Engineer: Which surface does this nanobody cover on the RRM domain-containing protein from Trypanosoma?

Target: MSNRVCIRCPNSVSDEQALLRICSSFGDITDFSLLNSTSGSTTECAFQVEYEEAEDAVAAAGNMNGMEFDGSHLRVFVMRTGK

Starting binder: QVQLVESGGGLVQPGGSLRLSCAASGIDIRNAPMGWYRQAPGKQRELVARSLSRRPPRYADSVKGRFTISRDNDKSTVYLQMNSLKPEDTAVYYCNILLILRGSRSYIDSWGQGTQVTVSS

The predicted pose of the binder on its target:
Amino acid sequence: MSNRVCIRCPNSVSDEQALLRICSSFGDITDFSLLNSTSGSTTECAFQVEYEEAEDAVAAAGNMNGMEFDGSHLRVFVMRTGK
Amino acid sequence: QVQLVESGGGLVQPGGSLRLSCAASGIDIRNAPMGWYRQAPGKQRELVARSLSRRPPRYADSVKGRFTISRDNDKSTVYLQMNSLKPEDTAVYYCNILLILRGSRSYIDSWGQGTQVTVSS
């Protein structure tokens, strides 16, 4: 079970700290990586988030997928190991 | 709807102590992530302490061993006990609550107005 989560954001994200606070509500984070925030993407991860516990990654994906953020809806899923 | 009111800030000498309180209204805080952040002039707001109901509290490295976050769910209040205060701790301290609203696929991210802590001789 992976402890990494992919976040795809249709719109560019202007408040990365708010997104980090949302992610942090599910558990302790060991890495928060910005990959593609300036153009908004529906096909690539805008952010990857690594949790200390895999169960927290599952909780984050389950609660954040489809969540309204910054005027659009996030797509959030647990990444497969080795991706 | 959700309101947070911080109190307990003030002027204190280095080595002193203060206890901050954050009273929440309009909400049950039992399972809500809550935290204390601070912002010094010209700097970005930074995490000081975070309380999650399912995990031990987390602290910024600069305050570990000196600060303690706690909560009283029956009073809907979160506390920050600050001991061994240093001039570097001077900042406006903010309480934050972040609520996930599963039914509506949304969230609330609410802040208090802040309380000033000044540590100087």
């Amino acid at each position: 079970m992976s402890n990494r989560v992919c976040i795809r954001c249709p719109n560019s994200v202007s408040d990365e700290q708010a997104l980090l606070r949302i992610c942090s509500s599910f558990g302790d984070i060991t890495d928060f990586s910005l990959l593609n925030s300036t153009s908004g993407s529906t096909t690539e991860c805008a952010f990857q988030v690594e949790y200390e516990e895999a169960e927290d990654a599952v909780a984050a994906a389950g609660n954040m997928n489809g969540m309204e953020f910054d005027g659009s809806h996030l797509r959030v899923f647990v990444m497969r190991t080795g991706k | 709807q959700v309101q947070l009111v911080e109190s307990g800030g003030g002027l204190v000498q280095p080595g002193g102590s203060l206890r901050l309180s954050c009273a929440a209204s309009g909400i049950d805080i039992r399972n809500a992530p809550m935290g204390w952040y601070r912002q010094a002039p010209g700097k970005q707001r930074e995490l000081v302490a975070r309380s999650l109901s399912r995990r031990p509290p987390r602290y910024a490295d600069s305050v570990k061993g000196r600060f303690t976050i706690s909560r009283d769910n029956d009073k809907s209040t979160v506390y920050l006990q600050m001991n061994s205060l240093k001039p570097e701790d001077t900042a406006v301290y903010y309480c934050n609550i972040l609520l996930i609203l599963r039914g509506s696929r949304s969230y609330i991210d609410s802040w208090g107005q802040g309380t000033q802590v000044t540590v100087s001789s």

Analyst: It covers a helix running through the target's R21, I22 and F26, the following loop with D28, a second helix with E55, D56 and N63, and a strand with M67 and F69. The surface is acidic on one side and more hydrophobic on the other. Numbering is sequential along each chain, without an antibody scheme. Every structure here, and every gain, loss or lack of change, is a computed estimate, not a measurement.

Engineer: What happens to the binder with R50A in CDR2 and Y107I in CDR3?

Analyst: Predicted affinity falls sharply. In the starting design, our incumbent, R50 lies against the target's S24 and forms a salt bridge with D28, while Y107 covers I22 and F69. The mutant gives up a charge and an aromatic ring and cannot be placed reliably. Either loss could be responsible.

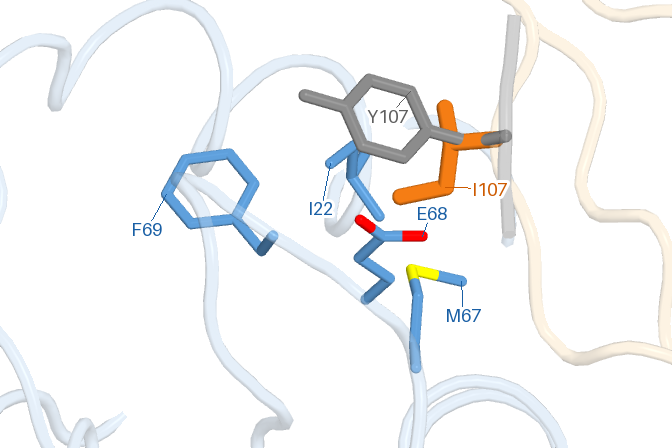
Y107I overlaid on the incumbent's pose, with the old side chain gray, the new one orange, and target residues I22, M67, E68 and F69 blue. Here and below, any dashes link polar atoms that lie close in one sampled model; only those that persist from model to model count as bonds in the text.

Engineer: How about R58N in CDR2 with R105G in CDR3?

Analyst: This mutant is expected to be a much weaker binder. R58 pairs with the target's D28 and E52. R105 hydrogen-bonds to the backbone of G62, N63 and N65, and its own backbone bonds to that of E68. With both arginines replaced, no dependable binding arrangement emerges.

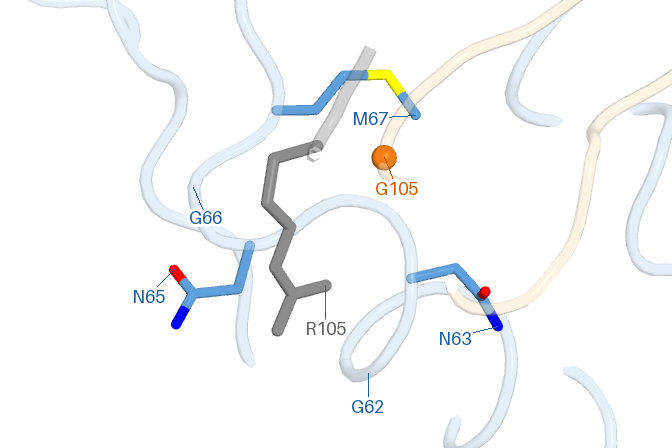
R105G near target residues G62, N63 and N65.

Engineer: And R105G alone?

Analyst: The predicted effect is strongly negative, and the pose is again uncertain. Glycine has no side chain to reach the target's backbone, and its flexibility may loosen the pairing with E68. This edit could account for the previous result, leaving the effect of R58N unknown.

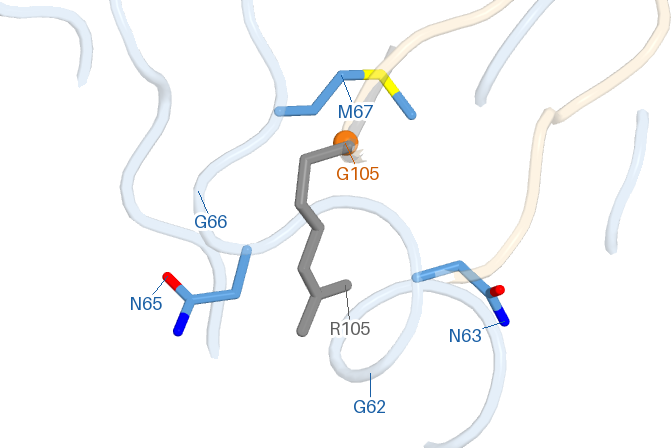
R105G beside the target's G62, N63, N65 and M67.

Engineer: What do L52P and R58K do in CDR2?

Analyst: They bring a steep fall in predicted affinity. L52 rests on the target's S25 and G27, whereas proline keeps no lasting contact and could distort the loop. K58 still touches D28 but makes neither of arginine's salt bridges, despite having the same charge. The two contributions cannot be separated.

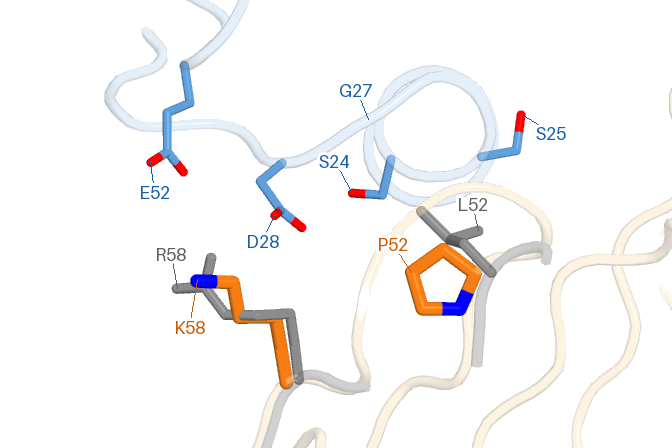
L52P and R58K with target residues S25, G27, D28 and E52.

Engineer: What about R105F with D109Q, both in CDR3?

Analyst: A far weaker binder is expected. Phenylalanine cannot supply arginine's side-chain hydrogen bonds, and glutamine lacks the charge that lets D109 pair with the target's R21. Either might matter, but the modelled complex is too uncertain to say.

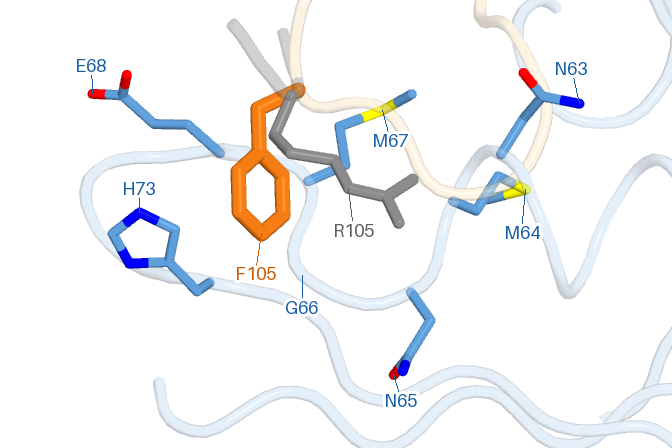
R105F overlaid on the incumbent's pose, near the target's N63, N65, M67 and E68.

Engineer: What does L98F do in CDR3?

Analyst: Predicted affinity drops a long way. L98 sits against R21 and I22 on the target's helix, and the mutant finds no convincing pose. I infer that a rigid ring is too bulky here, even though it stays hydrophobic.

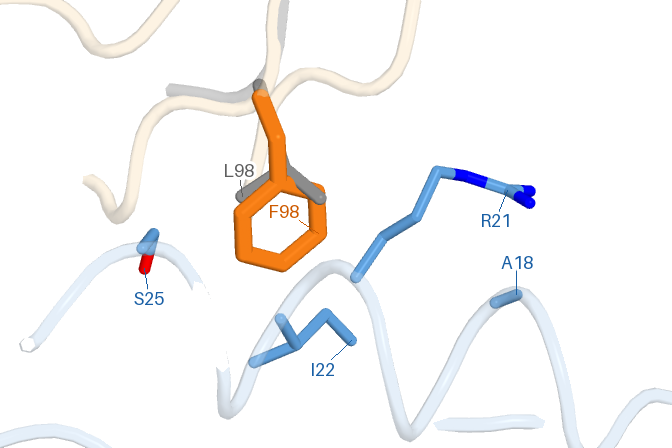
L98F overlaid on the incumbent's pose, with target residues R21, I22 and S25.

Engineer: How does R58W fare?

Analyst: Its predicted effect is heavily negative. Tryptophan holds no consistent contact with the target, so the salt bridges to D28 and E52 go without replacement. This acidic patch seems to suit a long, positive side chain.

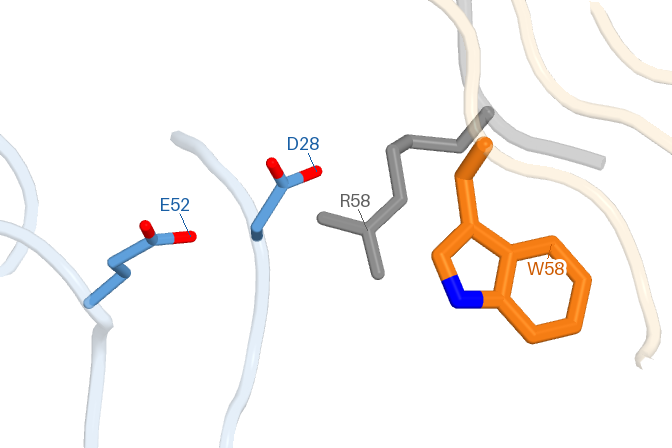
R58W with the target's D28 and E52.

Engineer: And N96K, at the base of CDR3?

Analyst: It is expected to bind much more weakly. N96 only grazes the target's R21, yet with lysine the binder has no trustworthy placement. A longer, positive side chain may crowd or repel that arginine.

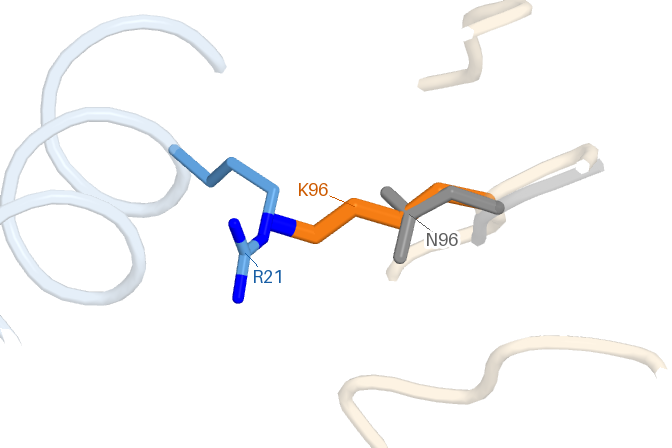
N96K overlaid on the incumbent's pose, beside the target's R21.

Engineer: What comes of Y107W?

Analyst: Predicted affinity falls substantially. Tryptophan keeps tyrosine's contacts with the target's I22 and F69, adds A18 and M67, and hydrogen-bonds to the E68 backbone. Elsewhere, the binder's framework residue Y37 leaves R21, and R105 loses its bond to G62. The larger ring may shift the binder, so local gains can mislead.

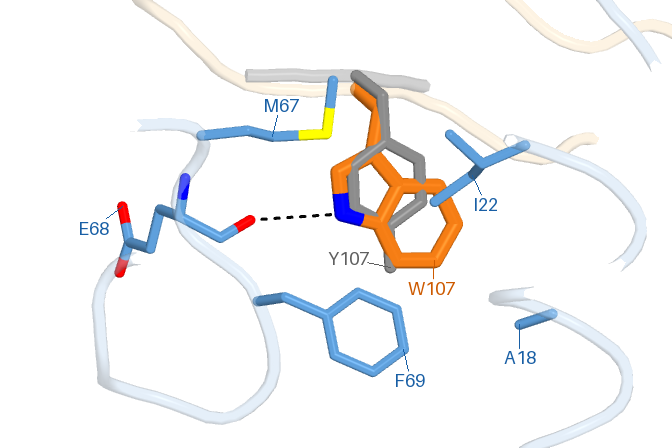
Y107W among target residues A18, I22, M67, E68 and F69.

Engineer: What about L52R?

Analyst: The predicted effect is negative, and large. Arginine trades leucine's fit against the target's S25 and G27 for a salt bridge with D28. The binder's R55 also turns to D28, while R58 loses E52 and Y37 loses R21. Since R50 and R58 already serve D28, more positive charge there may disturb the arrangement.

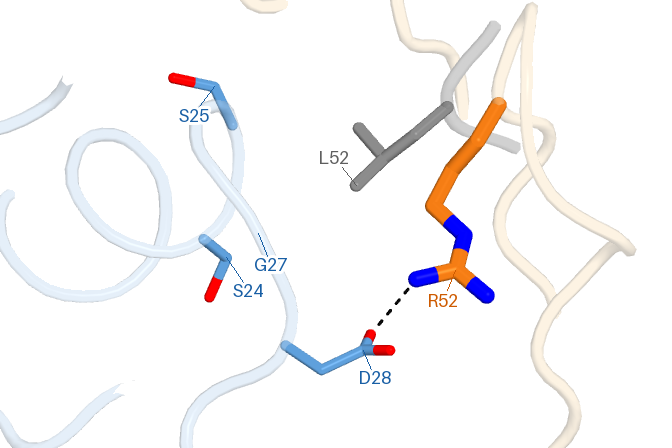
L52R with the target's S24, S25, G27 and D28.

Engineer: How about R50K with S106N in CDR3?

Analyst: That gives a much weaker predicted binder, with an unresolved pose. Lysine keeps the charge but lacks the broad guanidinium group that R50 offers the target's D28. S106 merely brushes M67, but asparagine could alter the loop, so I cannot single out R50K.

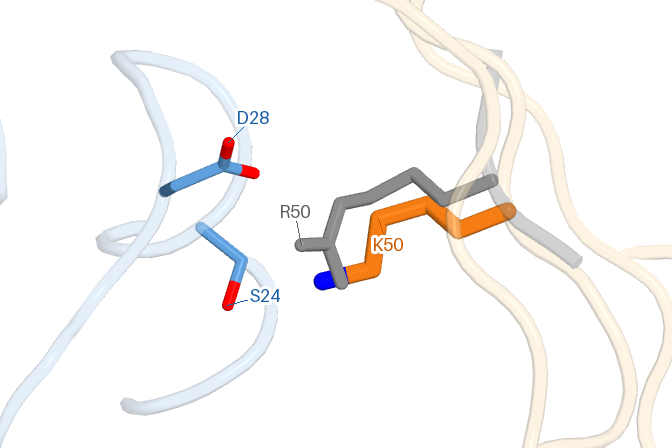
R50K near target residues S24 and D28.

Engineer: And L98Y?

Analyst: Predicted affinity plunges. As with phenylalanine, no reliable complex appears once a ring replaces the leucine against the target's R21 and I22. That supports the inference that space is limited here.

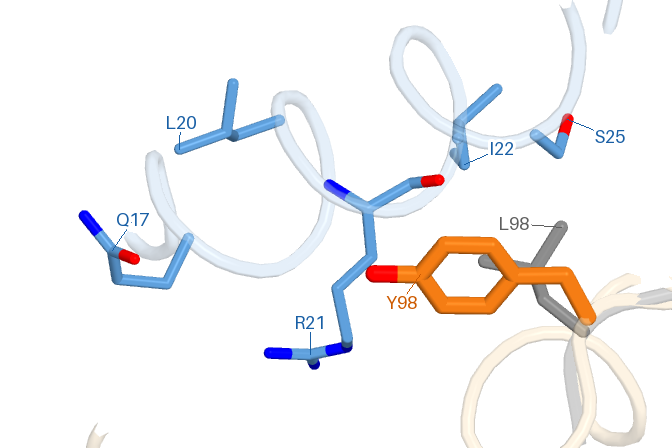
L98Y overlaid on the incumbent's pose, near the target's L20, R21, I22 and S25.

Engineer: What does G103S do in CDR3?

Analyst: Predicted affinity rises, and this mutant becomes the incumbent. Neither glycine nor serine stays in contact with the target, so contacts do not explain it. Serine might restrain the loop in a useful shape.

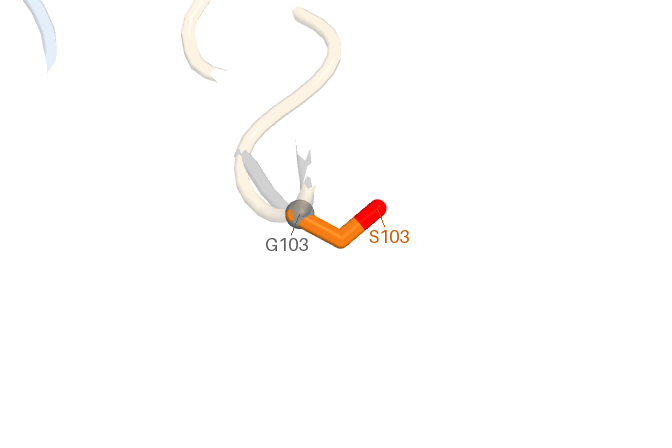
G103S, with no target residue close enough to be drawn.

Engineer: What about adding P33A in CDR1?

Analyst: It is expected to be a stronger binder, so the incumbent now carries G103S and P33A. Alanine touches the target's S25 just as proline does. Meanwhile the binder's R55 gains contact with E53, and R102 loses its packing against N63. Releasing proline's backbone constraint may let the loops settle differently.

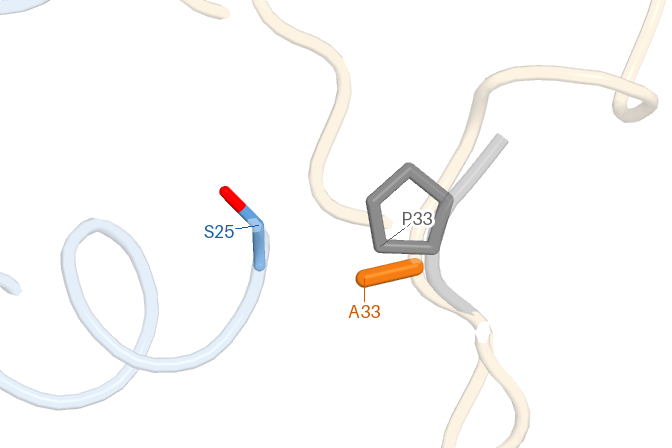
P33A beside the target's S25.

Engineer: How does Y107V fare on that background?

Analyst: The predicted effect is negative. In the incumbent, Y107 spans the target's I22, M67 and F69. Valine keeps the first two but no longer reaches F69. With tryptophan also disfavored, tyrosine seems about the size this hydrophobic patch accommodates.

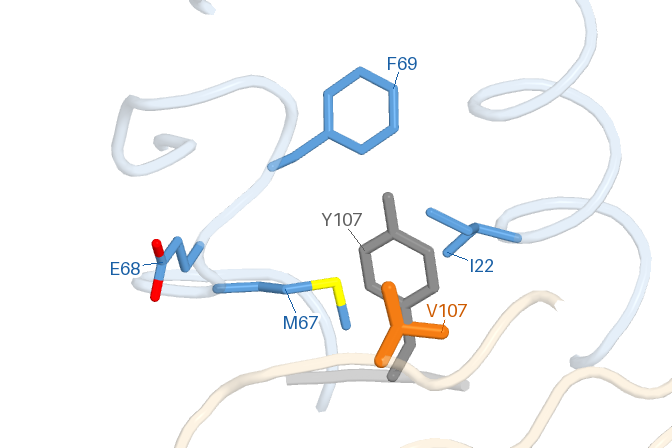
Y107V with target residues I22, M67 and F69.

Engineer: What about L98M with S106H?

Analyst: Predicted affinity is essentially unchanged, and the incumbent stays. Methionine keeps leucine's contacts with the target's R21 and I22 and adds S25. Histidine skims M67, as serine does, and also E68, while the binder's R102 settles back against N63. A flexible chain seems tolerated at 98, though the edits could offset each other.

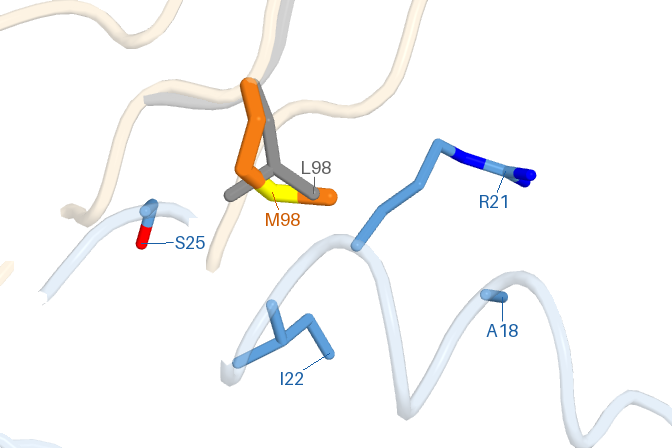
L98M with the target's A18, R21, I22 and S25.

Engineer: And R54H in CDR2 with L98V?

Analyst: Predicted affinity rises, and both edits join the incumbent. Histidine exchanges R54's salt bridges with the target's E55 and D56 for hydrogen bonds to D56 and the F26 backbone. Valine retains R21 and I22 and adds S25, and the binder's R102 regains its packing against N63. Both shorter side chains may allow a closer fit, but neither can take sole credit.

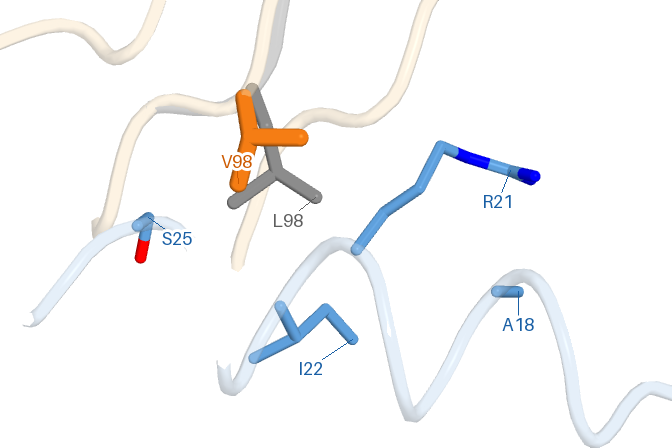
L98V with target residues A18, R21, I22 and S25.

Engineer: Where does that leave the design?

Analyst: The best overall carries P33A, R54H, L98V and G103S. It is expected to be a far stronger binder than the start, and its interface is modelled with confidence.

Final binder: QVQLVESGGGLVQPGGSLRLSCAASGIDIRNAAMGWYRQAPGKQRELVARSLSHRPPRYADSVKGRFTISRDNDKSTVYLQMNSLKPEDTAVYYCNIVLILRSSRSYIDSWGQGTQVTVSS

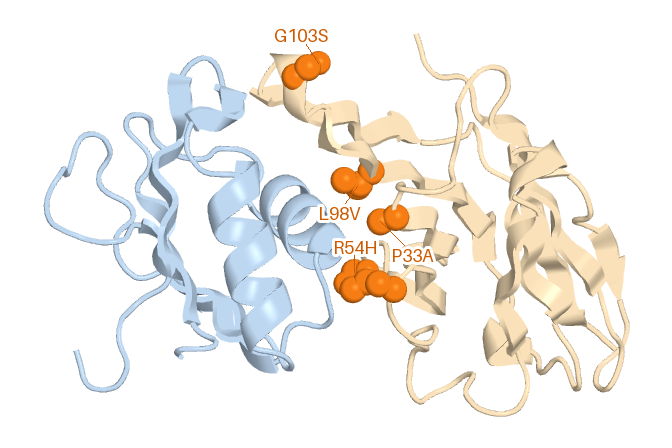
The whole final complex, with the target pale blue, the binder pale orange, and side chains that differ from the start as orange spheres.

Engineer: So what does this target want from a binder?

Analyst: On the acidic side, the predictions favor the binder's R50 and R58 at D28, R55 at E55 and D56, and H54 hydrogen-bonding nearby. Along the first helix, they favor modest nonpolar side chains: A33 and L52 at S25, V98 at R21 and I22, and I100 at F26. The target's R21 takes a salt bridge from D109 and is flanked by Y37 and W111.

Toward the strand, they favor Y107 across I22, M67 and F69, and R102 bonding to N63. Arginine is preferred over glycine at 105, though its backbone bond to E68 is the contact that persists in the final model. Serine is preferred at 103, away from the target.

They disfavor aromatic rings at 98, tryptophan at 58, added positive charge at 52 or 96, and either tryptophan or valine at 107.